Student: Which surface of the target does the binder cover? The target is a NUDIX hydrolase from Streptomyces, and the starting design is a 64-residue minibinder.

Target: MSRAITRAGGHHVEVVAPDSPPLAVDDRGNALVTFVRGAEDKPPGDAPLPVALVALWHGSRVLMAFNRFRQAWELPGGRIDTGETARQAAVRELLEETSHVPHGQLCFVGFAGFTLAPDERAEYGALFTGQVADVSPLFRPNDEIAAIRWWDLRESLPGRLQPLDAHLAELSRNALTSTRHGTALGCRTS

Starting design: MEKIKVRVYFKSGRVVDMEIDPELLEAFKDLDKEPYEDEEGILVLEVKTFSPDDDDEEDSYANL

Here is the predicted structure of the unmutated complex.
């Protein structure tokens, strides 16, 4: 028995469950600790939801944006403004940062649960996904985004990649492929 | 199919110009903003928010 006093399964430690590994961590101490599916209008109530994120796909490649301030490749996204829904923020940020719009409306994937350094504060981000038929040639570097790239989730990107967002991109890919081929195209909320 | 010109103005002052197939206008439905046509035939979309974005620079995933 491993510290069997630690119980069958060995998980009677504190509420911060060290035996619940994060889904991803970055080099700044931030972590993606959970992913919550369900209704878009019913975010978890145990932390704020200040941010929306978009995984936009062209075939097997997801749109990544290089953020000038964080110096990393990230999914498009940003703060949800007062009076704005997460969905509205997702489309607005995607368009503003990258000059792209999805074909049709975005699909809701779920809520990403983060803990943020240095104080391990909890936040949620709403994750949306969608597709394009054509990539937009109109992107220009701006004061926030230095570059964009359509990434296949395998090749090395030049510079830092935000691993939390890479994991979210993977989750969004699984959501899209379940409907296949754009006919029923909706998202699955498995 | 003839593309349409769209110009989007953001609260930040950023302007995005694009040419899109008309069927892609559905994507703008999520913004809950009504576009209008200007004198040159360009479809204009003015996107604004209700909050002053620079009042509260609290740490969040969007800012970290």

Tutor: The binder's strands and first helix lie over the target helix bearing R87, V91, L95 and E96, and the loop after it, around V101 and H103. Its tail reaches a second patch, around target V51, F114 and L116. All structures and outcomes here are computed predictions, with no binding measured. Each variant is compared with the incumbent, the best design so far.

Student: What does R14→Y/L31→M/D53→E do to the binder?

Tutor: It ranks worse, with no reliable placement on the target. Binder R14 originally hydrogen-bonds to the target's E96 backbone and N142, and forms a salt bridge with D143. Binder L31 rests against target V91 and R92, while binder D53 has no lasting contact. Losing the arginine is a plausible cause, but the mutations are not separated.

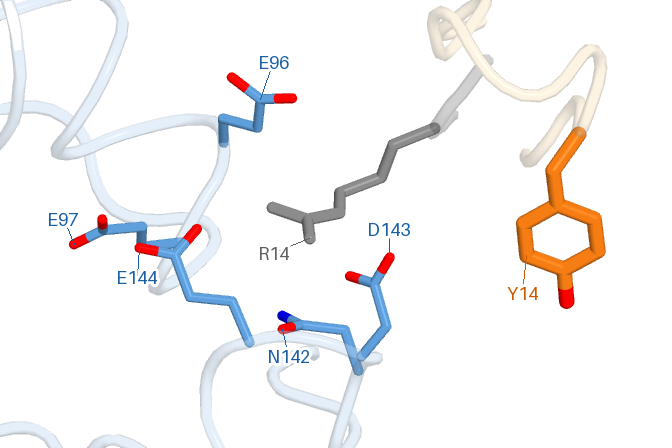
R14→Y overlaid on the earlier pose near target E96, N142 and D143, with the old side chain gray, the new one orange and target residues blue. Each close-up shows one of several predicted models, with close polar atoms joined by dashes; only those that persist from model to model count as bonds in the text.

Student: And R14→G alone?

Tutor: Predicted binding is far weaker, again without a dependable pose. Glycine removes the charge and hydrogen-bond donors that suit this acidic patch, and it may also loosen the binder's second strand.

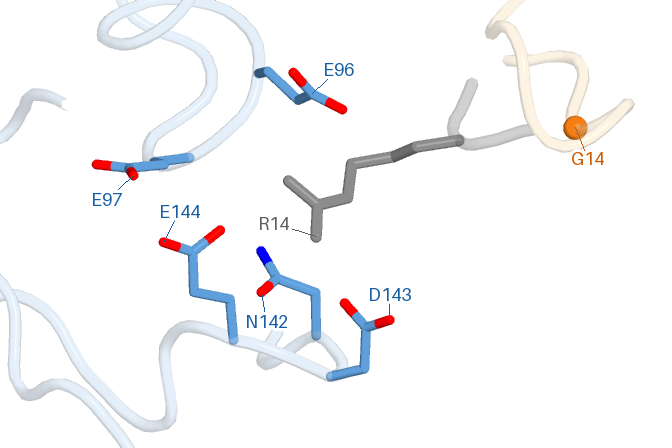
R14→G overlaid on the earlier pose near target E96, N142 and D143.

Student: How does D17→N fare?

Tutor: It ranks better and becomes the incumbent. Binder D17, on the second strand, only grazes target L138, and asparagine has no consistent contact. Elsewhere, binder D32 gains a hydrogen bond to target Q88. The contacts at position 17 do not explain the improvement.

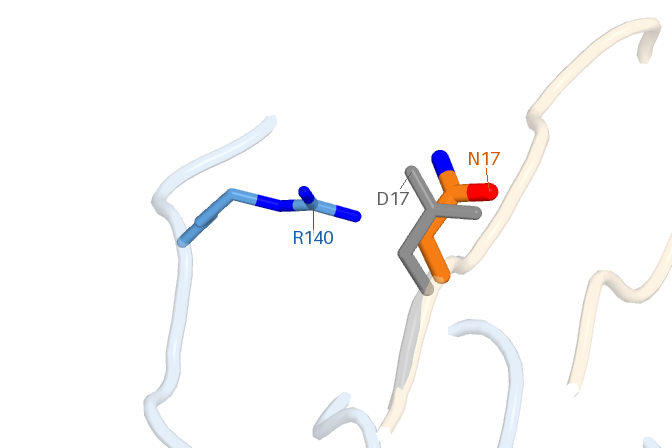
D17→N with target R140.

Student: What about E57→V, in the tail?

Tutor: The modelled interaction gets much weaker. Valine meets target R79, where the glutamate had no stable contact. Despite some gains elsewhere, binder D30 loses its salt bridge to target R87 and its contacts with Q105 and the L106 backbone. Those distant losses may outweigh the added packing.

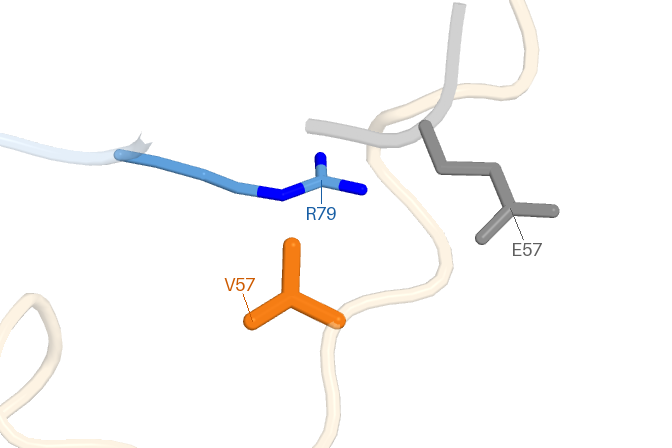
E57→V beside target R79, with the old binder overlaid on the new pose.

Student: What happens with F10→Y/N17→Q/Y61→E?

Tutor: This variant ranks far worse and has no trustworthy pose. In the incumbent, binder F10 lies against target R92, L95 and E96, N17 has no regular partner, and Y61 only brushes target E123. A hydroxyl could disturb the packing at 10, or glutamate at 61 could be repelled by E123, but neither is isolated.

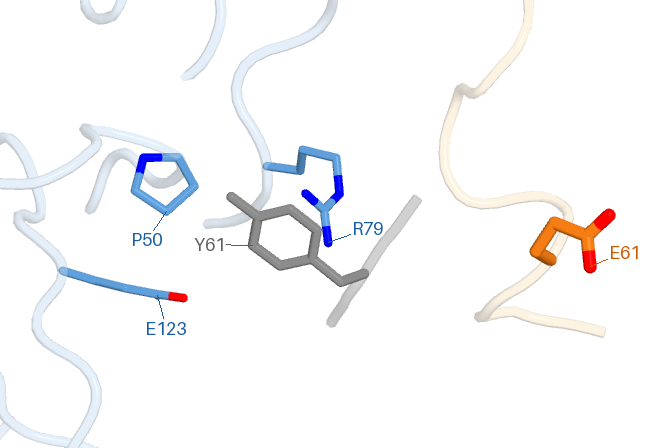
Y61→E overlaid on the earlier pose near target P50, R79 and E123.

Student: And E26→D/L31→Y/D59→A?

Tutor: Predicted binding is much weaker, and the binder's position becomes uncertain. Beforehand, binder E26 touches target G104, binder L31 sits against target V91 and R92, and binder D59 has no persistent contact. Tyrosine may be too bulky at 31, though the other mutations could contribute.

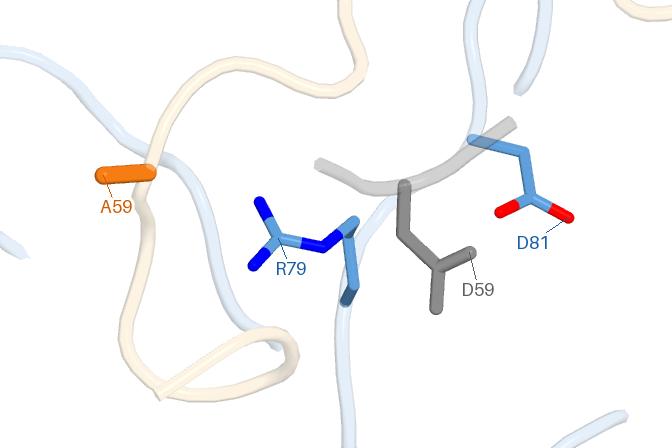
D59→A overlaid on the earlier pose near target R79 and D81.

Student: What does L24→Q do in the first helix?

Tutor: It is predicted to be helpful, and joins D17→N in the incumbent. Leucine simply leans on target H103. Glutamine keeps that contact, reaches V101 and hydrogen-bonds to its backbone. Binder D21 also gains a hydrogen bond to target H103, and binder E23 a backbone one to target G104, although binder F10, S12 and R14 give up contacts with the target helix. The likely lesson is that a loop's exposed backbone offers an amide a partner that leucine cannot use.

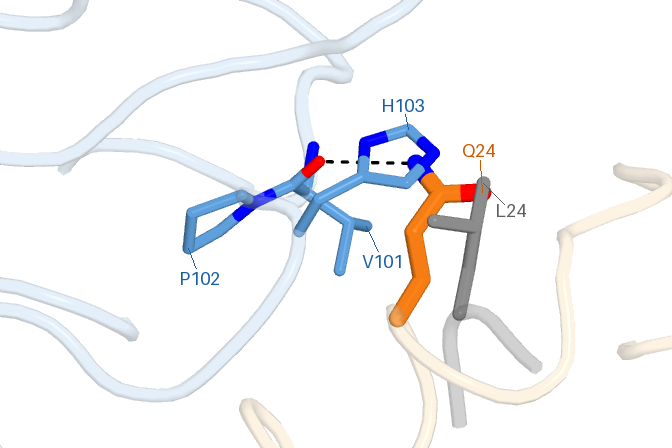
L24→Q with target V101, P102 and H103.

Student: How about E26→K/D30→S/K48→R?

Tutor: The modelled interaction gets weaker. Binder D30 has a salt bridge to target R87 and a hydrogen bond to Q105, whereas the short, neutral serine hardly reaches either. Binder K26 only skims target G104 and Q105. Binder R48 gains a salt bridge to target D81 but sits close to the like charge of R92. Losing the aspartate's bonds is a reasonable suspect, though not a proven one.

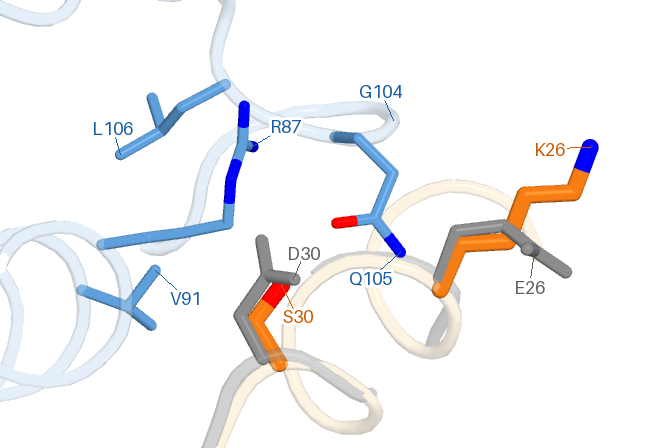
D30→S and E26→K with target R87, V91, G104, Q105 and L106.

Student: What comes of R14→V/M18→V/Q24→T?

Tutor: It ranks worse, and the pose shifts. Binder V14 touches target N142 but cannot make arginine's hydrogen bond to the E96 backbone. Binder V18 keeps target L95 but loses L138, and binder T24 loses the bond to the target's V101 backbone. Each new side chain is shorter, so lost reach may be the shared problem.

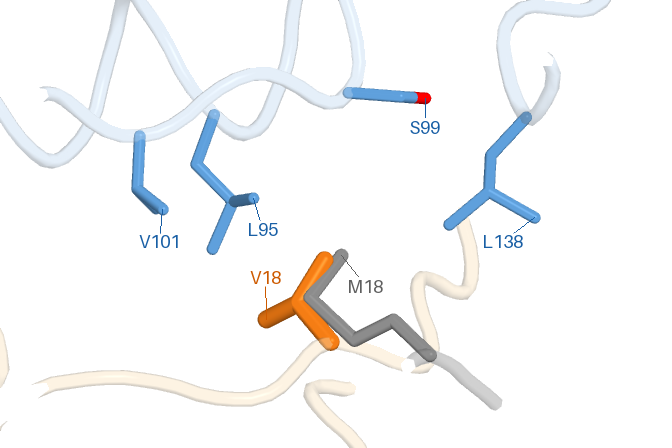
M18→V with target L95, S99, V101 and L138.

Student: And F50→Y?

Tutor: The ranking is about the same, so the incumbent stays. Either ring at this binder loop position makes only glancing contact with target D81, and the hydroxyl finds no partner there.

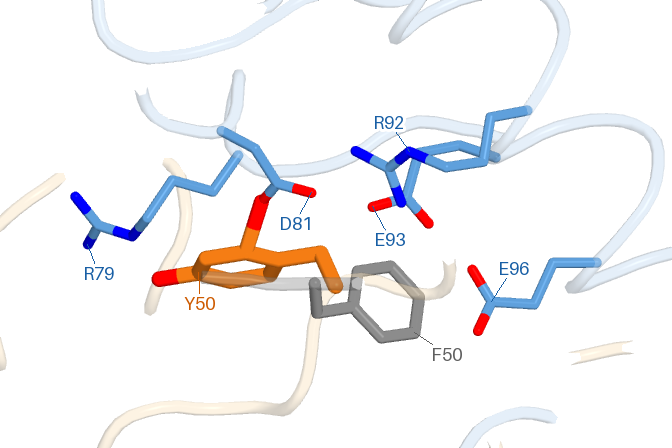
F50→Y with target R79, D81, R92, E93 and E96.

Student: What is the effect of A27→D?

Tutor: It is predicted to be very harmful, leaving no credible pose. Binder A27, in the first helix, fits against target P102. Aspartate probably forces a charge into a close, largely nonpolar contact, where shedding its water is costly.

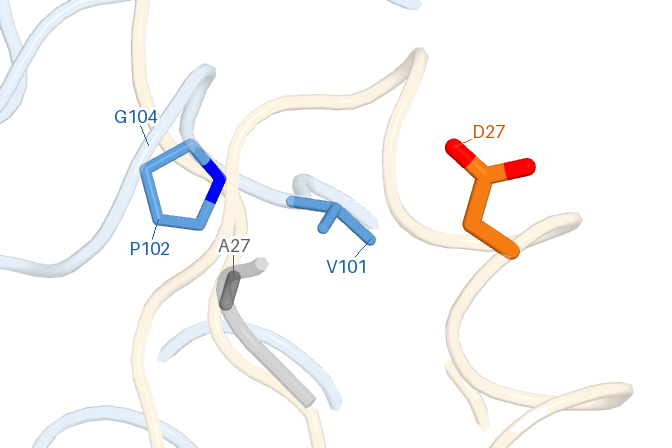
A27→D overlaid on the earlier pose near target V101, P102 and G104.

Student: What about its neighbour, with E26→N?

Tutor: That is predicted to be harmless but no improvement, so it is not kept. Glutamate's contact with target G104 becomes a faint touch on G104 and Q105. This binder position apparently does not need its charge.

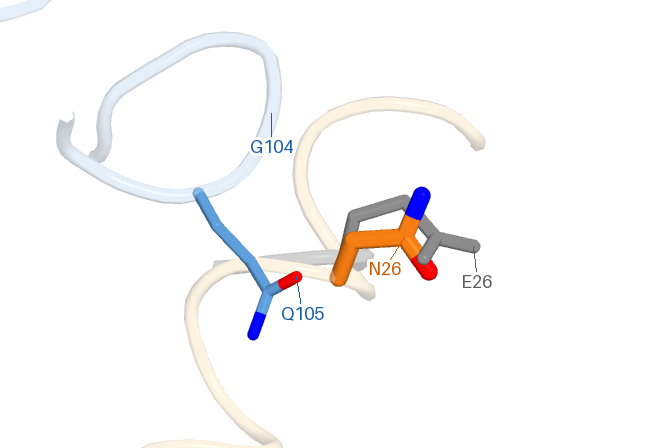
E26→N with target G104 and Q105.

Student: How does A27→I/D32→Y/V47→F compare?

Tutor: It ranks about level, with a shifted pose, and the incumbent remains. Binder I27 extends the contact from target P102 to V91, V101, G104 and Q105. Binder position 32 trades a slight touch on target Q88 for one on L95, and binder F47 meets target R92 as valine did. Binder E23 and E26 lose target G104, so gains and losses may cancel. A larger nonpolar residue can fit at 27, at least in this combination.

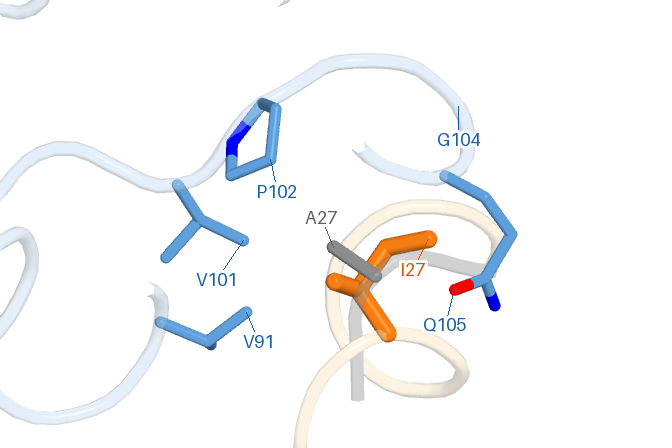
A27→I with target V91, V101, P102, G104 and Q105.

Student: And R14→E?

Tutor: Predicted binding is weaker. Arginine's hydrogen bond to the target's E96 backbone disappears, and glutamate finds no steady replacement. It cannot donate that bond and brings negative charge toward an acidic surface, which probably explains the drop.

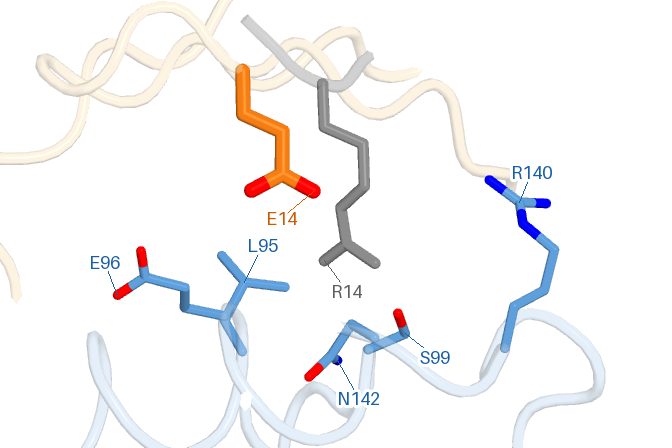
R14→E with target L95, E96, S99, R140 and N142.

Student: What does F10→L/D59→P/S60→T do?

Tutor: The modelled interaction gets stronger, and all three mutations enter the incumbent. Binder L10 retains phenylalanine's contacts with target L95 and E96, while neighbouring K11 gains a salt bridge to target D81, despite nearing R92. Binder P59 preserves the backbone hydrogen bond to target R121 and may stiffen the tail. Binder T60 settles against target P50 and V51, where serine made only marginal contacts elsewhere. No single mutation can take the credit.

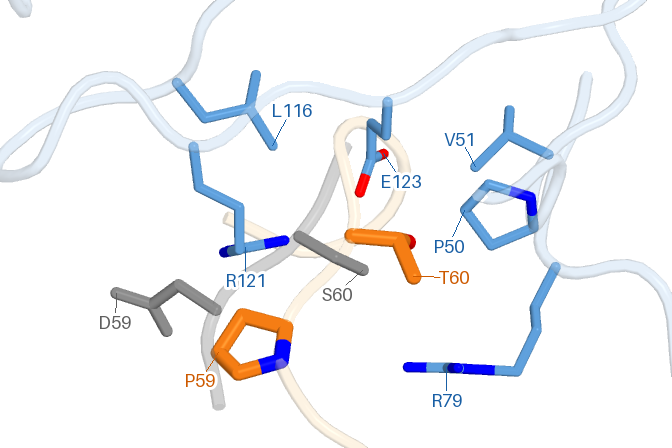
S60→T and D59→P with target P50, V51, R79, L116, R121 and E123.

Student: And A27→S/F50→V/E58→Q?

Tutor: Predicted binding is essentially unchanged, so these are not kept. Binder S27 meets target P102 as alanine does, and binder V50 picks up a contact with target D81. Binder Q58 keeps the backbone hydrogen bond to target R79 and also touches R121. These added contacts bring no evident net gain.

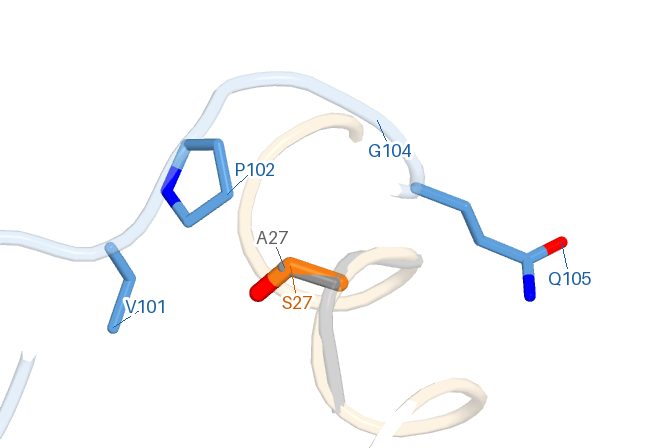
A27→S with target V101, P102, G104 and Q105.

Student: Which design is best overall?

Tutor: The one carrying F10→L/D17→N/L24→Q/D59→P/S60→T. It ranks far better than the start, and its interface is predicted with confidence.

Final design: MEKIKVRVYLKSGRVVNMEIDPEQLEAFKDLDKEPYEDEEGILVLEVKTFSPDDDDEEPTYANL

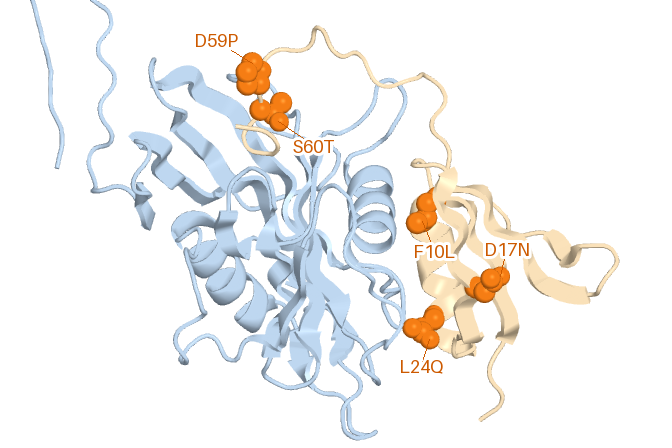
The final complex, with the target pale blue, the binder pale orange and side chains that differ from the start as orange spheres.

Student: So what does this target want from a binder?

Tutor: The predictions favor nonpolar side chains at binder positions 8, 10, 18, 28 and 31, covering target V91, L95 and V101, with polar partners around them. Arginine at binder 14 serves target E96, and every variant replacing it ranks worse. Glutamine at binder 24 bonds to the target's V101 backbone, aspartate at 30 pairs with target R87, and an uncharged residue at 27 fits against target P102. Asparagine is preferred to aspartate at 17, for unclear reasons.

In the final tail, binder E57 pairs with target R79, and binder T60 meets target P50 and V51. Binder Y61 lies against target L53, F114, L116 and L164 and hydrogen-bonds to D165, though its contribution is never isolated.

The predictions argue against glycine or glutamate at binder 14, aspartate at 27 and valine at 57, and less directly against shortening the side chains at 18, 24 and 30.